# Mutating a nanobody against a CheX-like protein

The starting design is a 113-residue nanobody that sits on a largely helical surface of its target, the chemotaxis phosphatase CheX-like domain-containing protein of Dethiosulfatarculus sandiegensis. All structures and effects on binding here are computed, not measured.

Target sequence: MYFMVPEEMPDLLDERGDDFKGSWFQSNLSANRDSITIKIWAWGPAELARILSANILSCEPEEVEDSDMMDAYGEMLNIVVGSVLTAIDPKGEWQMGLPDSSHVPAEDLGPAFAQAQEHLFYDLEEYPFICGWRLHRK

Starting design: DVQLVESGGGLVQPGGSLRLSCAASESLYGMGAMAWYRQGPGEQRELVAVILISGSTRYADSVKGRFTISRDNAKNMVYLLMSNLRPEDTAVYYCNRIGLDPWGQGTQVTVSS

Computed backbone of the complex, before any changes:
């Protein structure tokens, strides 16, 4: 499980920030156990969403529809969170929700990232990918 | 660690229907996007249908309008309802997490008059 992100991701945004000024997408889901809720987010540019969607659907990138891209980060987030919970919670005591995905205009990225308390930054195929989380008790 | 078990295949006449099932073993937290594939004699495995965790679906042109993929997330089950079956639908059918190893043994569907 990747909870530590190489420092190169912040440098990627600093050096190539102009390359990612287009649309971004976010997805979030919640996992609950008793009075504890953890909310997890994923963010990434539309270009990465197209690549992920093409892989999921086993099609050419040109065949990917806009609605497919909306779902891409939710599918990824579901896999990641599901895998973590499977490893740490073999008895199934957490209840995992479904992803909720939306478009994020570039000017709204700051406020969007601020929803999470902690962030992990990834470099996926030369694209930024950000995962964030927040713990809430009761 | 997770195994996928396909079932529901059999011998059916042209125009008939079958419902395939896919059960996940030891998957407590969902499977994400799921798909059905098929492999006919001497052919490469081909994608038949995809269902996303959101419920969105996509179908191969050859089965569109005849096949329906669905899922029951509470039970970790994926289904393929096949209607108006044709001899060219004869194949071993596999469910999978979008082409990831390992694959199950599949379930044989034979459409023969």
């Amino acid at each position: 499980m990747y909870f530590m992100v190489p420092e190169e991701m912040p440098d990627l945004l600093d050096e190539r920030g102009d390359d990612f000024k287009g649309s971004w997408f976010q997805s979030n889901l919640s996992a609950n156990r008793d009075s504890i809720t953890i909310k997890i987010w994923a963010w990434g540019p539309a270009e990465l969403a197209r690549i992920l969607s093409a892989n999921i659907l086993s099609c050419e990138p040109e065949e990917v529809e806009d609605s497919d891209m909306m779902d891409a980060y939710g599918e990824m987030l579901n896999i990641v969170v599901g895998s973590v919970l499977t490893a740490i919670d073999p008895k199934g005591e957490w209840q995992m929700g479904l992803p909720d995905s939306s478009h994020v205009p570039a000017e709204d990225l700051g406020p969007a990232f601020a929803q999470a308390q902690e962030h992990l930054f990834y470099d996926l195929e030369e694209y930024p990918f950000i995962c964030g989380w927040r713990l809430h008790r009761k | 660690d997770v195994q996928l078990v396909e079932s529901g295949g059999g011998l059916v006449q042209p125009g008939g229907s079958l419902r395939l099932s896919c059960a996940a073993s030891e998957s407590l937290y969902g499977m994400g996007a799921m798909a059905w594939y098929r492999q006919g004699p001497g052919e490469q495995r081909e994608l038949v249908a995809v269902i996303l965790i959101s419920g969105s679906t996509r179908y191969a042109d050859s089965v569109k309008g005849r096949f329906t993929i669905s899922r029951d997330n509470a039970k970790n089950m994926v289904y393929l309802l096949m209607s108006n079956l044709r001899p060219e639908d004869t194949a071993v059918y596999y469910c999978n997490r979008i082409g990831l190893d390992p694959w199950g043994q599949g379930t044989q569907v034979t459409v023969s008059s």

Numbering is sequential along each chain. In the binder's CDR1 loop, Y29 lies against target G82, L85, T86, W94 and M96 and hydrogen-bonds to D89. CDR2 covers target L57 and the acidic D68, D71 and E75, with binder R58 forming a salt bridge to D68. From CDR3, binder I98 rests on target I56. This design is the first lead.

## I53->R + S54->N

What is the expected binding outcome of I53->R + S54->N?

Prediction: Binding is likely impaired relative to the starting design, which remains the lead. Binder I53 lies against target E75, L98 and P99, and binder S54 hydrogen-bonds to target D71. The mutant cannot be placed reliably, so a cost from losing these contacts is only an inference.

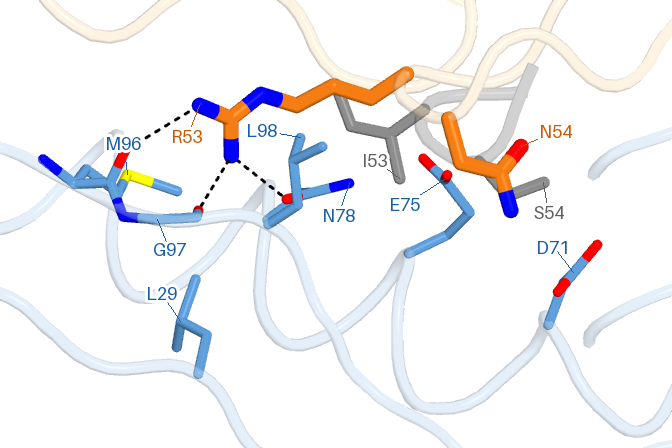
I53->R + S54->N near target D71, E75 and L98, with old side chains gray, new ones orange and target residues blue. Here and below, any dashes link polar atoms that lie close in one sampled model; some don't hold up in repeat predictions, and the text doesn't count them.

## L28->K + A33->L

How is the thermodynamic favourability of binding affected by L28->K + A33->L?

Prediction: It is essentially unaffected, and neither mutation is kept. Binder K28 settles against target K91 and G92, which leucine only grazes. Binder position 33 trades a backbone hydrogen bond to target E75 for contact with I56. The gains and losses may cancel.

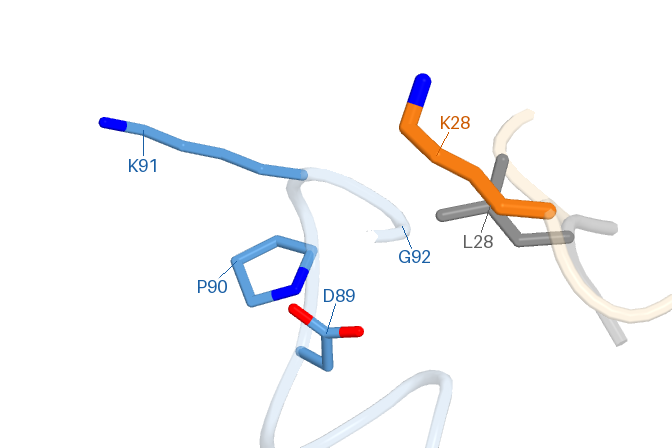
L28->K beside target D89, P90, K91 and G92.

## S54->W + S56->L

How does binding shift, if at all, with S54->W + S56->L?

Prediction: It shifts sharply downward, and the lead stands. Binder S54 hydrogen-bonds to target D71, and binder S56 brushes the same residue. No dependable pose emerges for the mutant, but two bulky, hydrophobic groups may be hard to fit around this carboxylate.

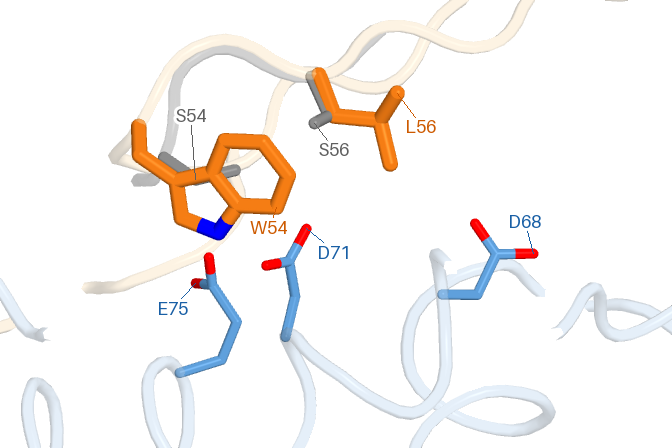
S54->W + S56->L laid onto the earlier design's pose, near target D68, D71 and E75.

## S54->R + G99->H

How is S54->R + G99->H expected to compare with the current lead?

Prediction: Binding is likely improved, and this mutant becomes the lead. Binder position 54 exchanges its hydrogen bond to target D71 for one to the backbone of target P99. Binder position 99 makes no lasting contact before or after. Arginine's reach may help, although the two mutations are not tested separately.

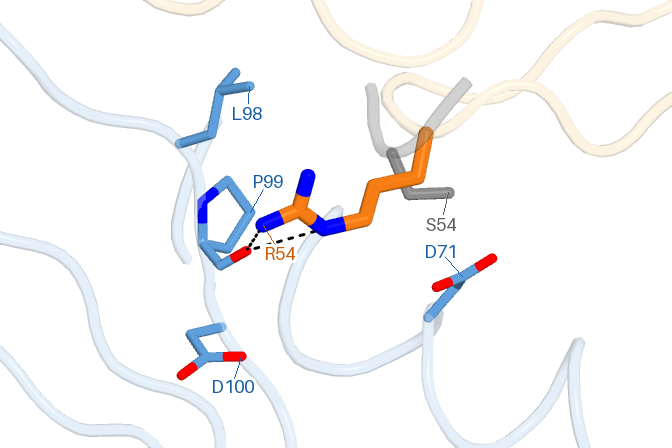
S54->R near target D71, L98, P99 and D100.

## Y29->W + R54->K

What does Y29->W + R54->K do to the favourability of binding?

Prediction: It goes down, so the lead is unchanged. Binder Y29 nestles among target L85, T86, W94 and M96 and hydrogen-bonds to D89, whereas tryptophan only skims M96. Binder K54 preserves the bond to the target P99 backbone, which makes the lost tyrosine the likelier cause.

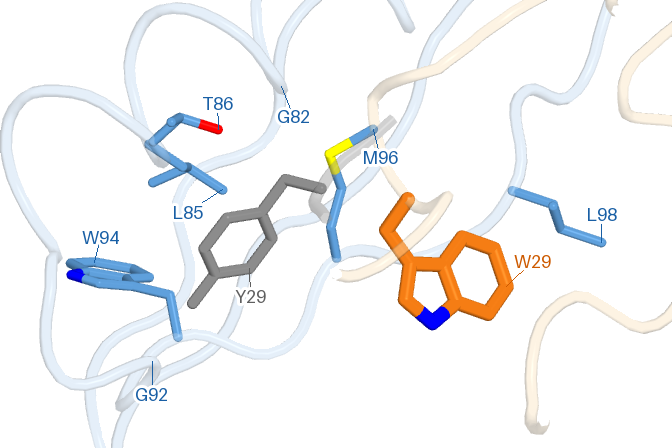
Y29->W among target L85, T86, W94 and M96.

## L28->W + L52->I

Does binding shift with L28->W + L52->I?

Prediction: It shifts strongly upward, and both mutations are carried forward. Binder I52 keeps leucine's contacts with target L57, D71 and E75 and adds I56, while binder W28 gains just a light touch on target T86. Nearby, binder S56 gains hydrogen bonds to target D68 and D71. Isoleucine branches closer to the backbone and may seat CDR2 more snugly, though the gain belongs to the pair.

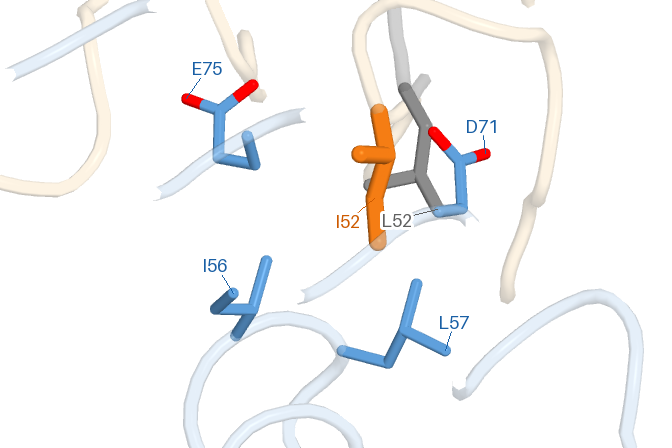
L52->I among target I56, L57, D71 and E75.

## M31->L + I52->R

What binding outcome is expected from M31->L + I52->R?

Prediction: Binding is likely impaired, and the current lead stays. Binder R52 forms salt bridges with target D68 and E75 but gives up I56 and L57. Binder position 31 goes from grazing target N78 to bonding with it through the backbone. The new polar contacts apparently fail to repay the lost hydrophobic ones.

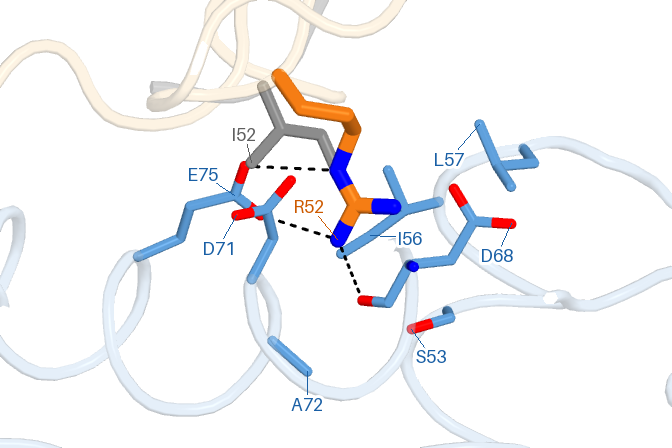
I52->R near target I56, L57, D68 and E75.

## S56->F + R58->L

How does the favourability of binding respond to S56->F + R58->L?

Prediction: It drops steeply, and the mutant is set aside. Binder S56 hydrogen-bonds to target D68 and D71, while binder R58 pairs with target D68 and bonds to the E63 backbone. The mutant's placement is uncertain, but neither new side chain can make such bonds, which plausibly explains the drop.

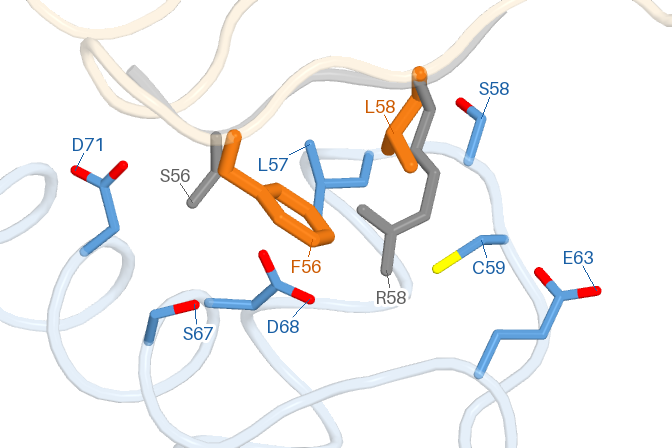
S56->F + R58->L laid onto the earlier design's pose, near target E63, D68 and D71.

## I53->W + T57->S

Which way, if either, does I53->W + T57->S move binding?

Prediction: It moves downward, leaving the lead in place. Binder W53 still meets target L98 and P99 but loses isoleucine's contact with E75 and N78. Binder position 57 loses its faint touch on target L57. A broad, flat ring may follow this surface less well than isoleucine does.

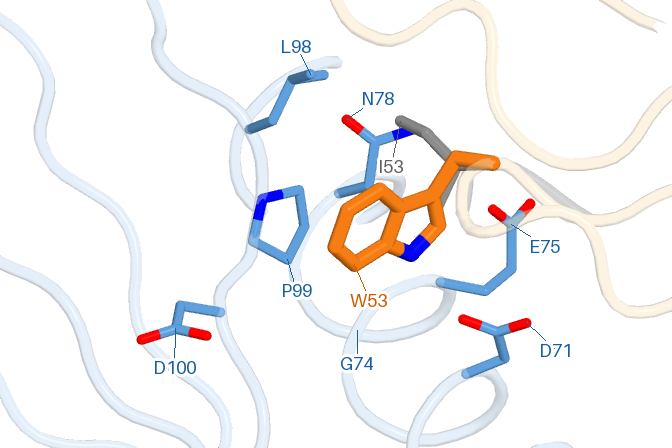
I53->W near target E75, N78, L98 and P99.

## Y29->F + S56->K

How is Y29->F + S56->K expected to fare against the current lead?

Prediction: Binding is likely weaker, and neither mutation is kept. Lacking the hydroxyl that bonds to target D89, binder F29 holds no stable contact. Binder K56 forms salt bridges with target E65 and D68 but loses serine's bonds to D71. The pose also shifts, and either mutation could be responsible.

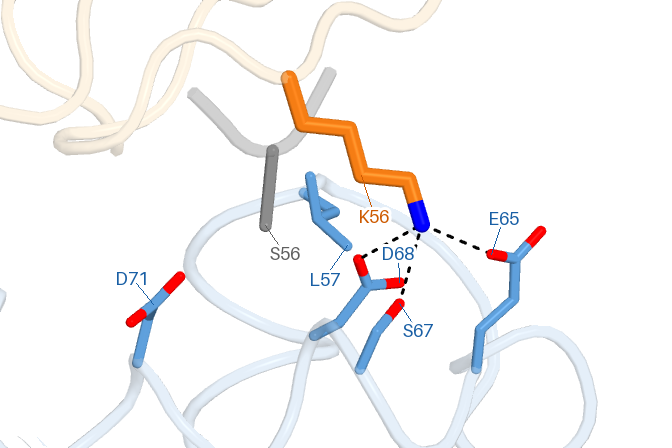
S56->K near target E65, S67, D68 and D71.

## S56->Q + R58->K

How is the favourability of binding affected by S56->Q + R58->K?

Prediction: It falls a long way, and the lead holds. Binder Q56 only brushes target S67, D68 and D71, without serine's hydrogen bonds. Binder K58 still touches target L57 but loses the D68 salt bridge and the E63 backbone bond. Polarity and charge are conserved, so side-chain geometry seems to matter here.

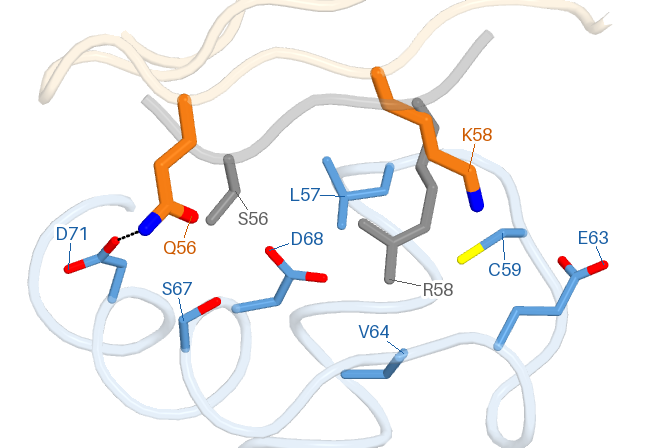
S56->Q + R58->K near target L57, E63, D68 and D71.

## S56->G + I98->L

How does binding shift, if at all, with S56->G + I98->L?

Prediction: It shifts downward, so the lead is retained. Binder G56 loses serine's bonds to target D68 and D71, while binder position 98 rests on target I56 either way. This suggests that smallness alone is insufficient at binder position 56 and that the hydroxyl contributes.

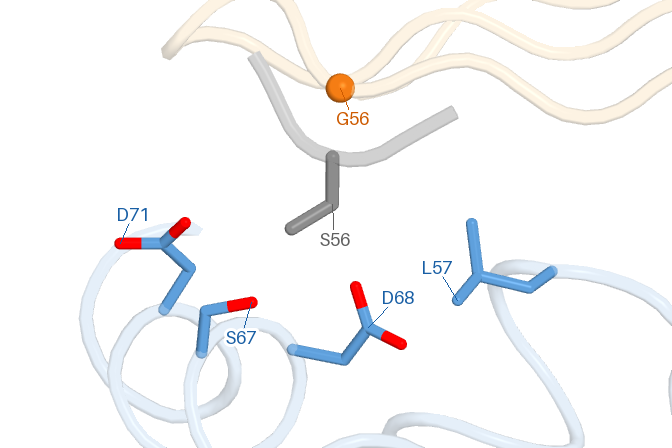
S56->G near target L57, S67, D68 and D71.

## I52->L + R54->S

What is the expected outcome of I52->L + R54->S, which restores two starting residues?

Prediction: Binding is likely much impaired, and the reversions are dropped. Binder L52 keeps target E75 but loses I56, L57 and D71. Binder S54 merely grazes target D71 and E75, where arginine lies against D71 and L98. Binder S56 also loses hydrogen bonds, suggesting that these CDR2 positions support one another.

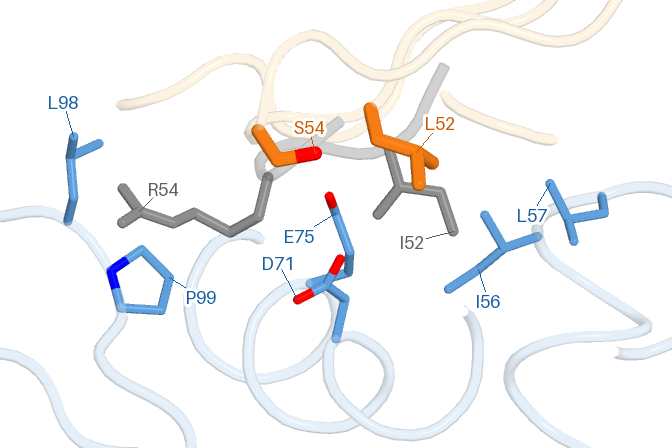
I52->L + R54->S near target I56, L57, D71, E75 and L98.

## S56->R + I98->V

What happens to the favourability of binding with S56->R + I98->V?

Prediction: It goes down, and the lead stays. Binder R56 reaches target S67 and forms a salt bridge with D68 but loses serine's bonds to D71. Binder V98 maintains contact with target I56, while binder I52 lets go of target I56 and L57. The long arginine may unseat CDR2.

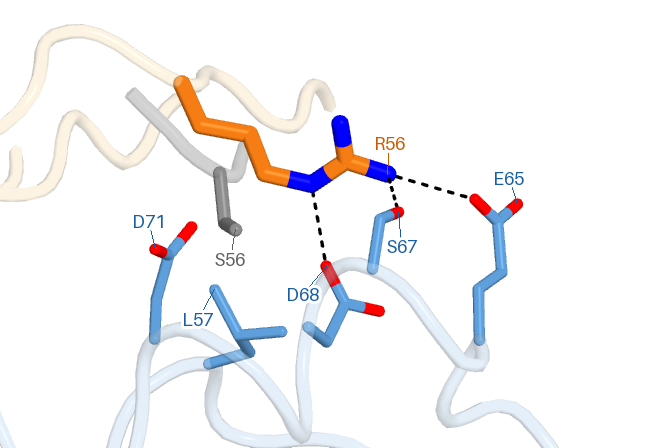
S56->R near target S67, D68 and D71.

## V50->E + I53->Y

Does V50->E + I53->Y shift binding?

Prediction: It shifts far downward, and neither mutation is retained. Binder V50 rests on target L57, and binder I53 spans target E75, N78, L98 and P99. The mutant has no trustworthy pose to explain the result. An added negative charge near an acidic surface and a ring replacing isoleucine are both possible causes.

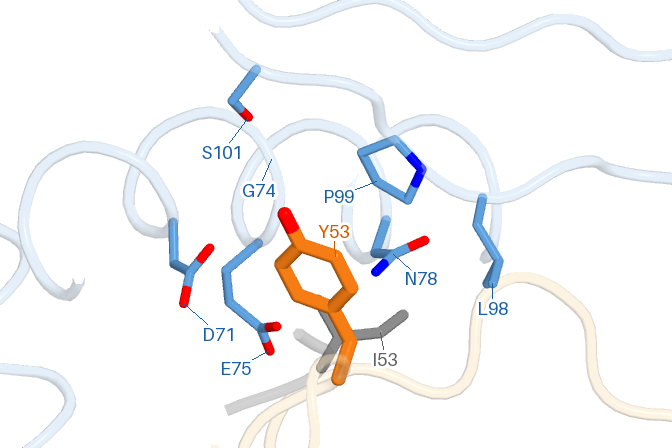
I53->Y near target E75, N78, L98 and P99.

## T57->I + H99->D

How is T57->I + H99->D expected to compare with the current lead?

Prediction: Binding is likely impaired, so the lead stands. Binder T57 scarcely meets target L57, and isoleucine makes no lasting contact. Neither does histidine or aspartate at binder position 99. Binder I52 loses target I56 and L57, but the mutated residues' own contacts do not explain the result.

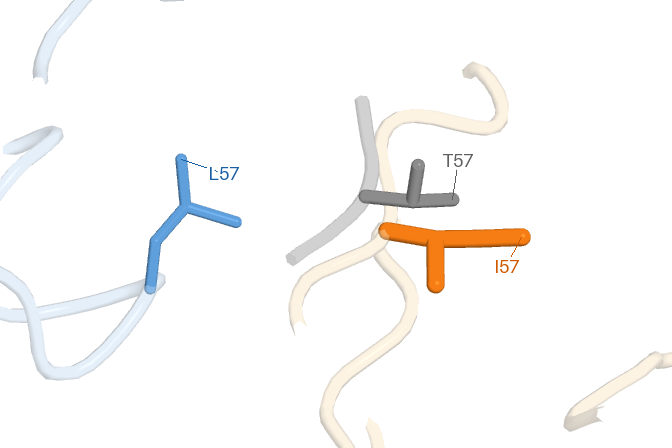
Binder T57->I beside target L57.

## W28->K + R54->L

How is the thermodynamic favourability of binding affected by W28->K + R54->L?

Prediction: It goes up, and this mutant becomes the lead. Binder K28 replaces a glancing contact with target T86 by a hydrogen bond to the P90 backbone. Binder L54 keeps its backbone bond to target D71 and lies against P99 instead of L98, while binder I53 gains a backbone bond to target D71. Either mutation may contribute, and a positive charge appears unnecessary at binder position 54.

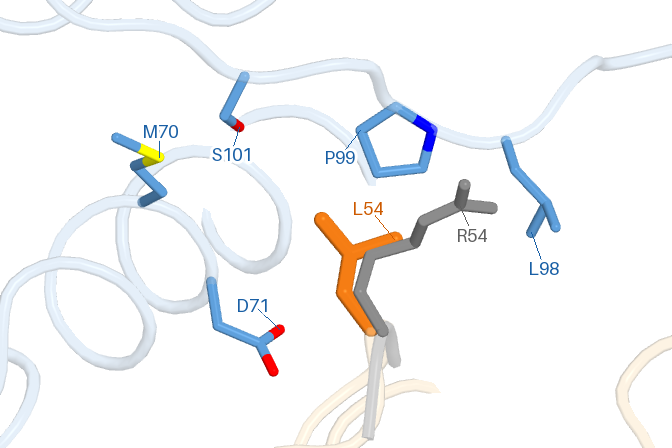
R54->L near target M70, D71, L98 and P99.

## The final design

The best design carries L28->K + L52->I + S54->L + G99->H relative to the start. It is predicted to bind far better, with a confidently modelled interface.

Final sequence: DVQLVESGGGLVQPGGSLRLSCAASESKYGMGAMAWYRQGPGEQRELVAVIIILGSTRYADSVKGRFTISRDNAKNMVYLLMSNLRPEDTAVYYCNRIHLDPWGQGTQVTVSS

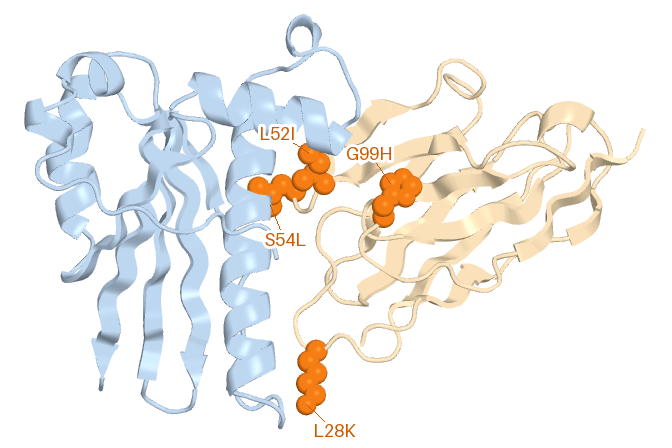
The whole final complex, with the target pale blue, the binder pale orange and side chains that differ from the start as orange spheres.

## What does this target want from a binder?

The predictions favour a closely fitted CDR2, although paired mutations make each position's role an inference. Branched hydrophobic residues suit binder positions 50, 52 and 53. V50 and I52 together cover target I56 and L57, helped by binder I98, and binder I53 spans target E75, N78, L98 and P99.

The target's acidic D68 and D71 are best met by binder S56, R58 and the CDR2 backbone. In CDR1, the predictions favour Y29, with its ring against target L85 and M96 and its hydroxyl available to D89. Binder positions 28 and 54 allow more variety, with lysine and leucine the best pair tried.

The predictions argue against replacing binder Y29, S56 or R58, even conservatively, and against aromatic rings at position 53. They also disfavour mutants that add positive charge at binder position 52 or 56, where new salt bridges come at the expense of existing packing and hydrogen bonds.